# Reading the interface between a minibinder and a spider glutathione transferase

The binder covers a largely hydrophobic surface, built from helices and loops and edged with charged side chains, on a glutathione transferase from Entelegynae spiders. Every structure and change in binding described here is a computational prediction, not an experimental observation.

Target sequence: MAKYKIIDYVYPTTGELARLILQYKDVEYDDEKVDSPDRIYEAEEDSPFGVLPILLVDGKVVAQQNGIPRYLARELDLVGRNNEEAAICDMVMDGLGVMFSKVRGNQISKLDAKQQIALFKQMIEEDVPRFLAKYERFLEKSDLKSGYLASEQLTWCDLGVALTFAGMQIRQPKLLEKYPRLKHFVDKVTANDVVSLFIETELAPCSRKVIDGAMKAHFGAKRLHPVPPRMNAAPLHPMIPFYASQA

Starting binder, 92 residues: METLEEFLDELGLKDFEELKEALRNKDKEVLEPVIDFVIDLAEETFSDFFFMMIVIFPIKKIRKLIKKGNYEEAYEDLIELLEFLIEISEKR

This is the structural model for those sequences.
């Protein structure tokens, strides 16, 4: 049994950054993806906040979208060189949390469909462009020679921001067209072989089996219309935002 | 991915306005194909990390409305979701 275990839904969630951090540092971990109502209920009861993902560290629970990757980053030397750089990591990652705030599960699940659609539209049309501009300006004002966000060395916030926007860019290839510094940053971080492979294998593809599993797990329904072939590789996970999951 | 034109042809519909009218007239033969097309379009339009949040939650609510017999609201919400996805897919 490995030191680290991730318990998560069958689709990509905020747990993807934790997986990337572990893979980036070549650290072994166990990965349980829950896909039945009974197992989901049991796993959520193990979470102090009632949601997945959770990280088990020698059986002890670490939770929350930034709590998990921050813990791993501290363990694996990805928080920069001092407290100031660690705080910048926290600032940057909290910013991503704000960008996705309209679609946080406990608020959106109480709304009707029309209200949900309106919030998603606002996030896509207003919040995402606003935060792209904020990260562009953050990089413009930076005096770091590395081109990273917090330190001259790569930190977990570089992985988190790059993963988020590279993930979005898969289906929205013009996403970063107006943000040349942010585009360069994302390209730099994703040029790493481990990061590039993670995006290609874990985020880009979608498989019918994974989609049907997610639909069954959360809605009890199957798609009735055949899913056309997509890309050359079958996806292992459904497509969802790792910050915008219901966890 | 099936284009909107190909999807409309498959249903025997001339254009998107006819599709909206079929849904508003409660044509049950159109409902489930449209839901599947919405899911496919969202999957193509957004990366994996948006799919569950942008589509799954509204579809869950729409299916609940249908189960309760609130068809008018369900069809209008489905039309609104489809319009949103078409708009976004055209901008990328």
């Amino acid at each position: 049994m490995a030191k680290y275990k991730i318990i998560d839904y069958v689709y990509p969630t905020t747990g993807e950054l934790a997986r990337l951090i572990l893979q980036y540092k070549d650290v072994e971990y166990d990965d349980e993806k829950v896909d039945s109502p009974d197992r989901i209920y049991e796993a959520e009861e193990d979470s102090p906040f009632g949601v997945l993902p959770i990280l088990l560290v020698d059986g002890k629970v670490v939770a929350q979208q930034n709590g998990i990757p921050r813990y791993l980053a501290r363990e694996l030397d990805l928080v920069g060189r001092n407290n100031e750089e660690a705080a910048i990591c926290d600032m940057v990652m909290d910013g991503l949390g704000v960008m996705f705030s309209k679609v946080r599960g406990n608020q959106i699940s109480k709304l009707d469909a029309k209200q949900q659609i309106a919030l998603f539209k606002q996030m896509i049309e207003e919040d995402v462009p606003r935060f792209l501009a904020k990260y562009e300006r953050f990089l413009e004002k930076s005096d770091l020679k590395s081109g990273y966000l917090a330190s001259e060395q790569l930190t977990w916030c570089d992985l988190g921001v790059a993963l988020t926007f590279a993930g979005m860019q898969i289906r929205q290839p013009k996403l970063l067209e107006k943000y040349p510094r942010l585009k360069h940053f994302v390209d730099k971080v994703t040029a790493n072989d481990v990061v590039s492979l993670f995006i290609e294998t874990e985020l880009a593809p979608c498989s019918r089996k994974v989609i049907d599993g997610a639909m069954k797990a959360h809605f009890g329904a199957k798609r009735l219309h055949p899913v056309p072939p997509r890309m050359n590789a079958a996806p292992l996970h459904p497509m969802i935002p790792f910050y915008a999951s219901q966890a | 991915m099936e284009t909107l034109e190909e999807f409309l042809d498959e249903l025997g519909l001339k254009d998107f306005e006819e599709l909206k009218e079929a849904l508003r007239n409660k044509d049950k033969e159109v409902l489930e194909p449209v839901i599947d097309f919405v899911i496919d379009l969202a999957e193509e339009t957004f990366s994996d990390f948006f799919f569950m949040m942008i589509v799954i939650f509204p579809i869950k609510k729409i299916r609940k409305l249908i189960k309760k017999g609130n068809y008018e609201e369900a069809y209008e919400d489905l039309i609104e979701l489809l319009e949103f996805l078409i708009e976004i897919s055209e901008k990328r």

At the outset, the binder's fourth helix lies against target Phe100, Ile117, Phe120, Ile124 and Met215. Its fifth helix runs past target Lys114 and Lys121, while its third reaches target Arg171 and Cys206. Each round makes substitutions in the working design, the best binder so far, and is judged against it.

## Round 1: M53V+I54L+P58E

M53V+I54L+P58E is predicted to destabilize the complex greatly. The original binder residues all touch target Phe120, and the variant cannot be placed reliably. A charged glutamate may suit this nonpolar patch poorly, but its effect cannot be separated from the others.

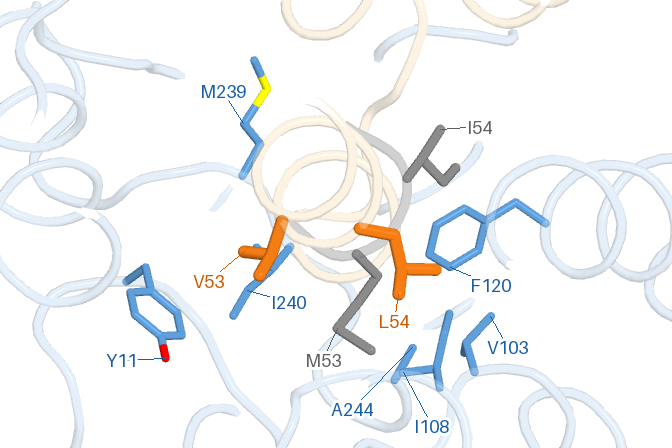
M53V and I54L laid onto the earlier pose, with old side chains gray, new ones orange, and target residues including Val103 and Phe120 blue. These views use one predicted model apiece and draw its polar contacts as dashes; the description keeps to bonds found in a majority of the models.

## Round 2: M53Q

M53Q alone ranks far lower. Binder Met53 rests against target Val103, Phe120, Pro241 and Ala244, whereas the glutamine variant has no dependable binding arrangement. With these particular neighbors, a polar amide is probably a poor replacement for methionine.

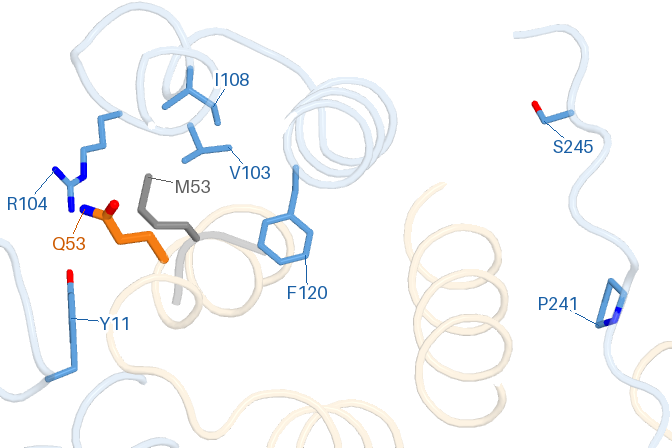
M53Q among target Val103, Phe120 and Pro241.

## Round 3: E32I

With E32I, the modelled interaction gets weaker. Binder Glu32, in the third helix, has no lasting contact with the target, and the variant's placement is uncertain, so the contacts do not explain this result.

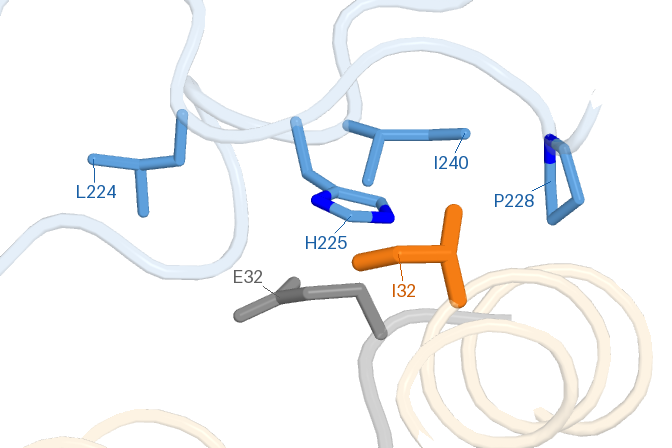
E32I with target Leu224, His225 and Pro228.

## Round 4: E43R+K60R+K61R

E43R+K60R+K61R is predicted to be harmful. Binder Glu43 makes a backbone hydrogen bond to target Arg171, binder Lys60 leans on target Phe219, and binder Lys61 hydrogen-bonds to the target backbone at Ser109 and Leu111. With the arginines, no clear arrangement emerges, perhaps because of their bulk or the added positive charge.

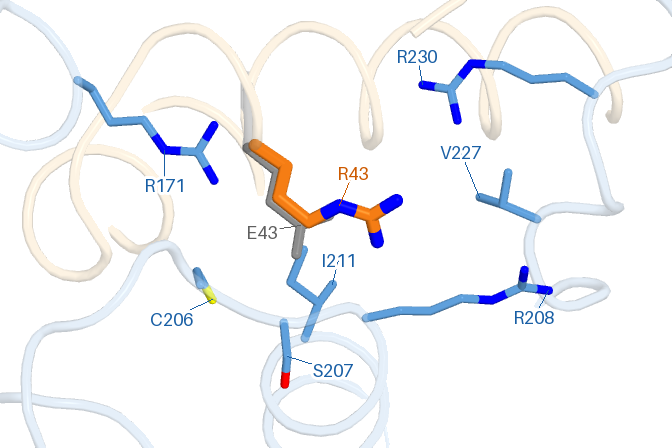
E43R near target Arg171, Cys206 and Arg208.

## Round 5: F49Y

F49Y ranks lower. Binder Phe49, in the fourth helix, only grazes target residues such as Thr164 and Met168. The added hydroxyl may be costly to bury, though the variant is too uncertainly positioned to tell.

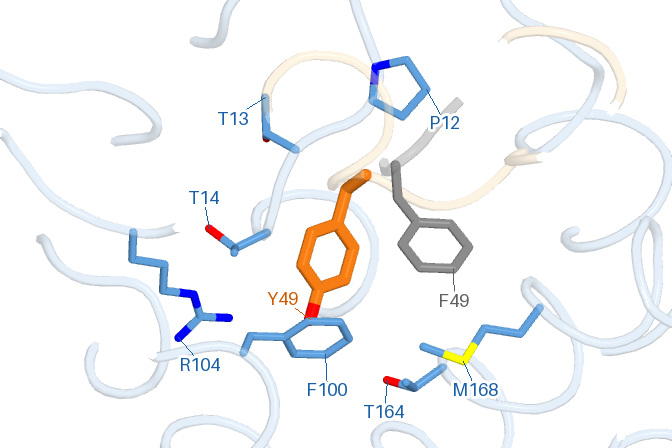
F49Y beside target Pro12, Thr164 and Met168.

## Round 6: F84L

F84L is predicted to stabilize the complex greatly. In the binder's fifth helix, leucine keeps phenylalanine's contacts with target Phe120 and Lys121 but gives up Ile124. The binder resettles, bringing its Phe49 against target Tyr11 and Ala214 and its Phe50 against target Val103. Meanwhile, binder Glu43 lets go of target Arg171 and Cys206, and binder Met53 leaves target Pro241.

The smaller side chain plausibly lets the neighboring helix seat better. F84L enters the working design.

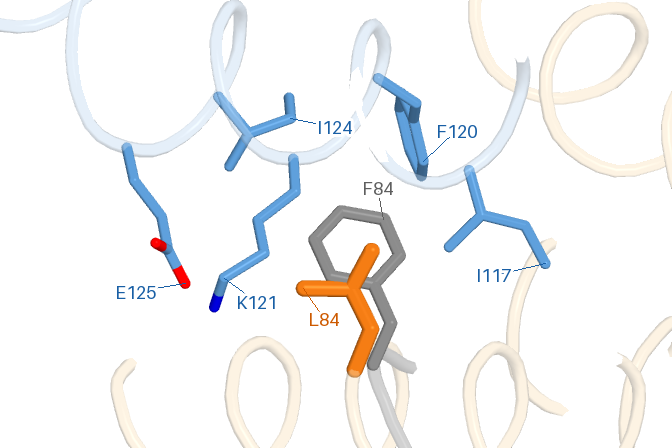
F84L facing target Phe120, Lys121 and Ile124.

## Round 7: F50L+M53Q+L84A

The modelled interaction gets much weaker with F50L+M53Q+L84A. Beforehand, binder Phe50 meets target Phe100 and Val103, binder Met53 now meets target Phe219, and binder Leu84 meets target Phe120 and Lys121. The variant finds no convincing fit, possibly because so much hydrophobic surface goes at once.

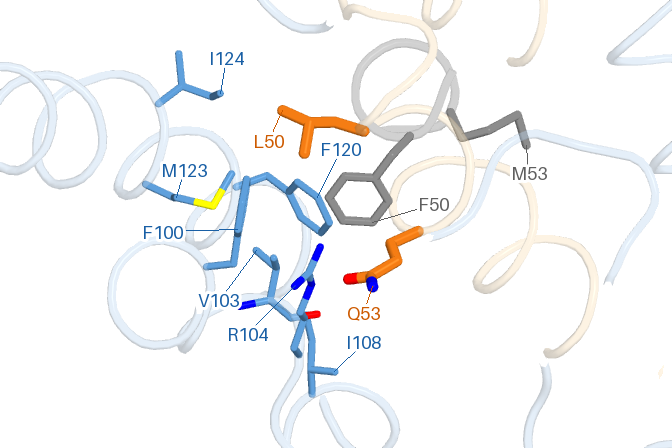
F50L and M53Q with target Phe100, Val103 and Phe120.

## Round 8: I39V+E44A+L85A

I39V+E44A+L85A is predicted to be very harmful. Binder position 39 loses its contact with target Arg208, position 44 loses its salt bridge to target Arg171, and the binder moves. Binder Leu85 has no persistent target partner but may support the fold. Any of these truncations could contribute.

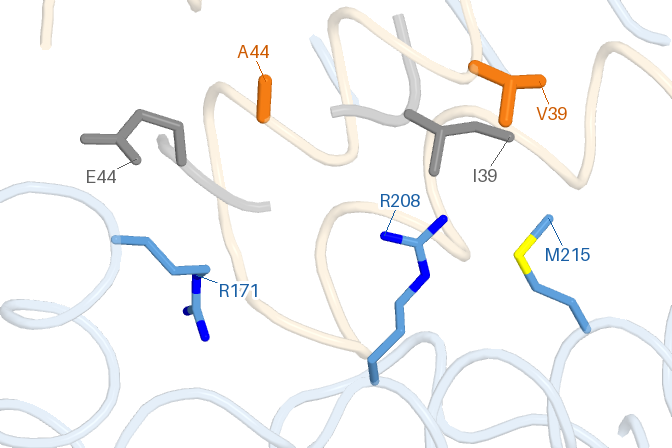
I39V and E44A near target Arg171 and Arg208.

## Round 9: P58W

P58W ranks far lower. Binder Pro58 nestles against target Ala113, Gln116 and Ile117, while the tryptophan variant cannot be positioned with confidence. A large indole probably does not fit where the two helices approach so closely.

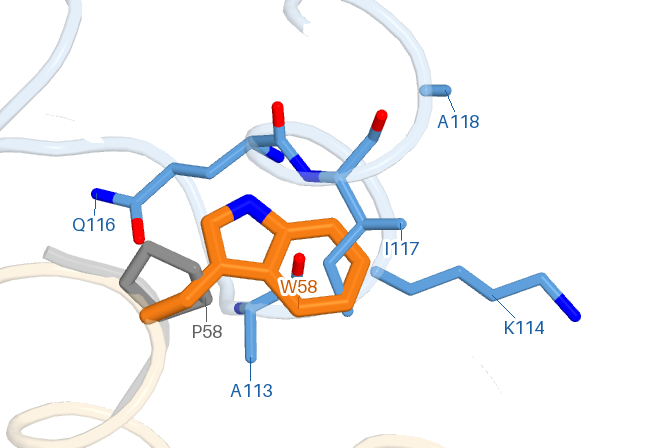
P58W laid onto the earlier pose, beside target Ala113, Gln116 and Ile117.

## Round 10: E43D

E43D is computed to be unfavorable. Binder Glu43 now hydrogen-bonds to the backbone of target Arg208 and lies against target Ile211, whereas aspartate only skims this loop. Since the charge is unchanged, shorter reach is the likely cause.

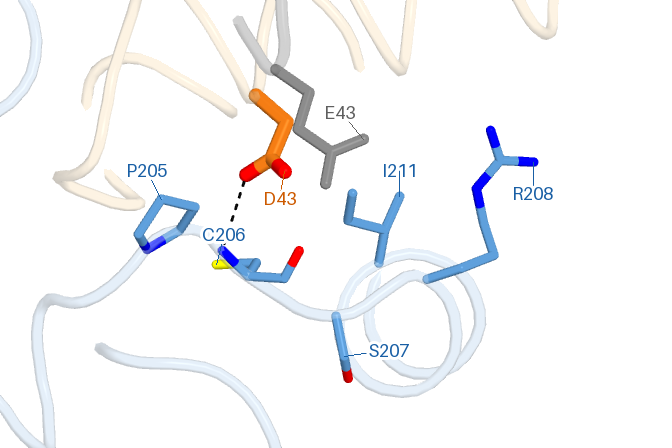
E43D beside target Cys206, Arg208 and Ile211.

## Round 11: F51H+K61R+D77E

F51H+K61R+D77E is predicted to destabilize the complex severely. Binder Phe51 sits among target Phe100, Met123, Ile124 and Met168, while binder Lys61 and Asp77 meet the target around Ala113. No reliable arrangement remains. Polar histidine in a hydrophobic pocket is one suspect, and disturbed hydrogen bonding at position 61 is another.

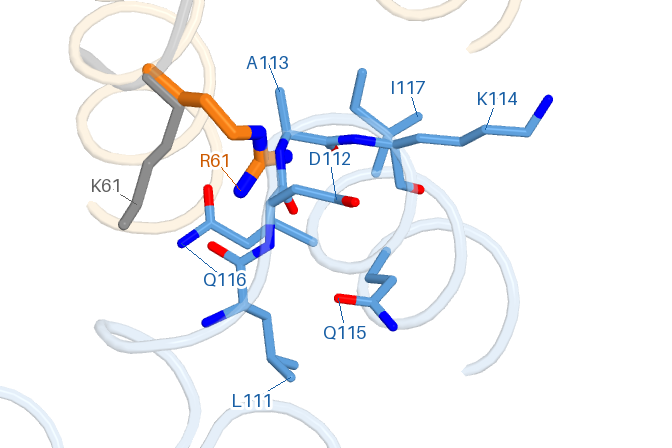
K61R laid onto the earlier pose, near target Leu111, Asp112 and Ala113.

## Round 12: E87L

With E87L, the modelled interaction gets far weaker. Binder Glu87 forms a salt bridge with target Lys121 despite lying near target Glu125, which leucine merely brushes. The binder also shifts, separating its Phe49 from target Ala214 and its Phe51 from target Met123. The salt bridge seems to be worth more than relief from the nearby like charge.

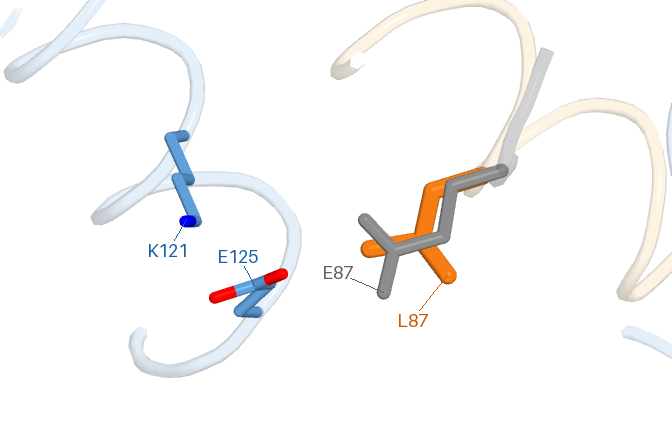
E87L opposite target Lys121 and Glu125.

## Round 13: S47G+F49G+F51Y

S47G+F49G+F51Y ranks lower. The binder loses the hydrogen bond from its Ser47 to the backbone of target Gly167, along with the fit of its Phe49 against target Tyr11, Pro12, Cys206 and Ala214. In the altered pose, binder Tyr51 retains only target Met168. Lost packing and glycine's flexibility may both matter.

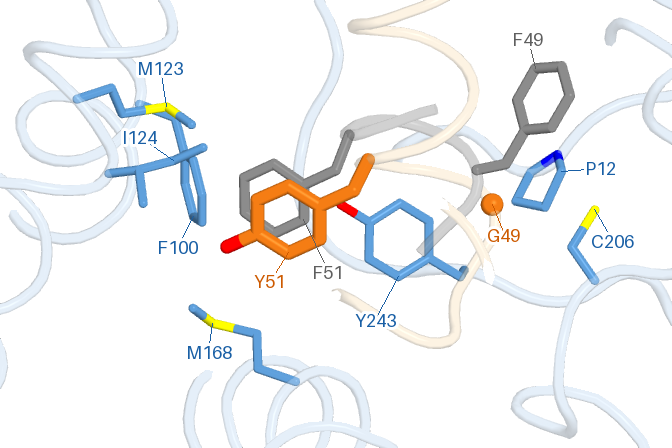
F51Y and F49G with target Pro12, Phe100 and Met168.

## Round 14: I56M

I56M is predicted to be helpful. In the binder's fourth helix, methionine keeps isoleucine's contact with target Met215 and also reaches target Ile211, probably because it is longer and more flexible. Binder Thr45 gains a backbone hydrogen bond to target Gln172, and binder Met53 now meets target Met215. The working design takes on I56M.

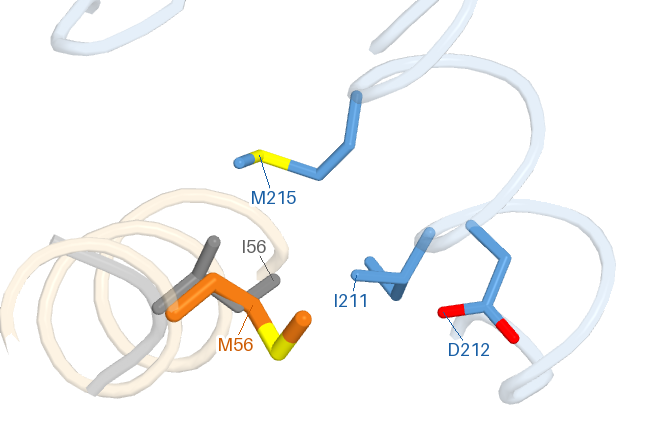
I56M beside target Ile211 and Met215.

## Round 15: E43L+D48E+M53Q

The modelled interaction gets stronger with E43L+D48E+M53Q. Binder Glu43 is by now only in glancing contact, whereas leucine lies along target Cys206, Ser207 and Arg208. In the binder's loop, Glu48 reaches target Gly167 and Met168, where the shorter aspartate had no steady partner. Binder Phe49 adds target Val210.

Binder Gln53 gives up target Met215 and Met239 and only grazes His237. Unlike in round 2, M53Q is tolerated, perhaps because its surroundings have changed or its companions offset the cost. All three substitutions are carried forward, and none can be credited alone.

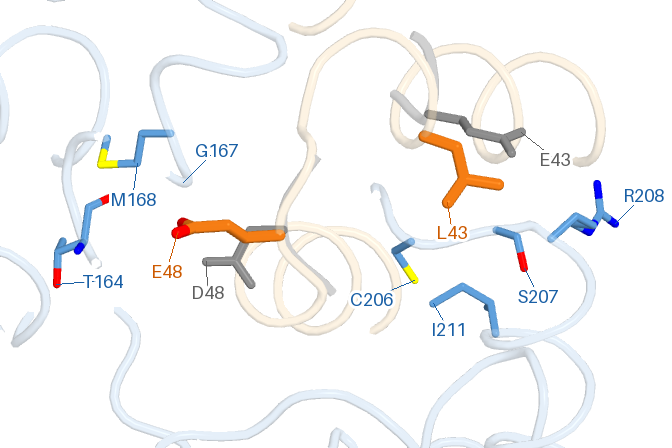
E43L and D48E with target Gly167, Met168, Cys206 and Arg208.

## Round 16: R92A

R92A is computed to be highly unfavorable. The binder's terminal arginine rests on target Gln172, which alanine hardly reaches. Backbone hydrogen bonds from binder Thr45 to target Gln172 and from binder Ser47 to target Cys206 also disappear, suggesting that the long side chain steadies this edge of the interface.

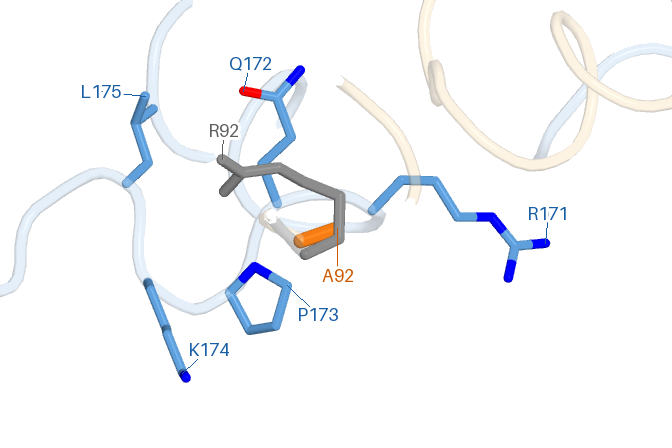
R92A near target Arg171, Gln172 and Pro173.

## Round 17: E80L

E80L is predicted to destabilize the complex. Leucine preserves the contact with target Ile117 but cannot replace the salt bridge to target Lys114, which likely explains the decline. Farther away, binder Ser47 loses its hydrogen bond to target Cys206, and binder Phe49 leaves target Val210.

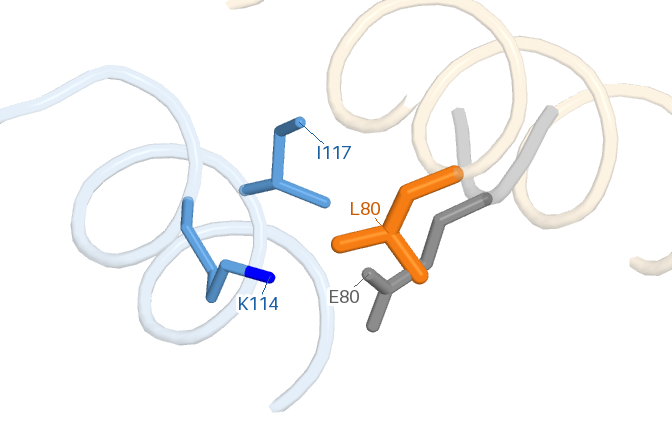
E80L beside target Lys114 and Ile117.

## What this target wants from a binder

The best design comes from round 15. It carries E43L+D48E+M53Q+I56M+F84L, ranks far higher than the start and has a confidently predicted interface.

Final binder: METLEEFLDELGLKDFEELKEALRNKDKEVLEPVIDFVIDLALETFSEFFFMQIVMFPIKKIRKLIKKGNYEEAYEDLIELLELLIEISEKR

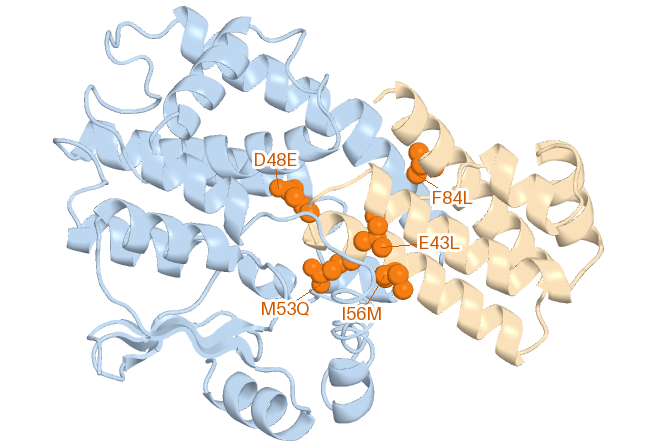
The final complex, with the target pale blue, the binder pale orange and side chains that differ from the start as orange spheres.

The predictions favor a hydrophobic center. Binder Phe49 lies against target Tyr11, Pro12 and the loop around Ile211, while binder Phe50 and Phe51 cover the patch around target Phe100. Size appears to matter nearby: the favored binder has compact Pro58, flexible Met56 and leucine in place of phenylalanine at 84. Its Leu43 and Glu48 are supported only as a set with Gln53.

Around the rim, the predictions favor acidic side chains facing the target's basic ones. Binder Glu44, Glu80 and Glu87 pair with target Arg171, Lys114 and Lys121, respectively, and binder Asp36 and Asp40, though never varied, pair with target Arg208. Binder Ser47 and Lys61 hydrogen-bond to the target backbone, and binder Arg92 reaches target Gln172.

The predictions argue against trading those salt bridges for nonpolar side chains, making the central phenylalanines smaller or more polar, crowding position 58, or trimming Arg92 to alanine.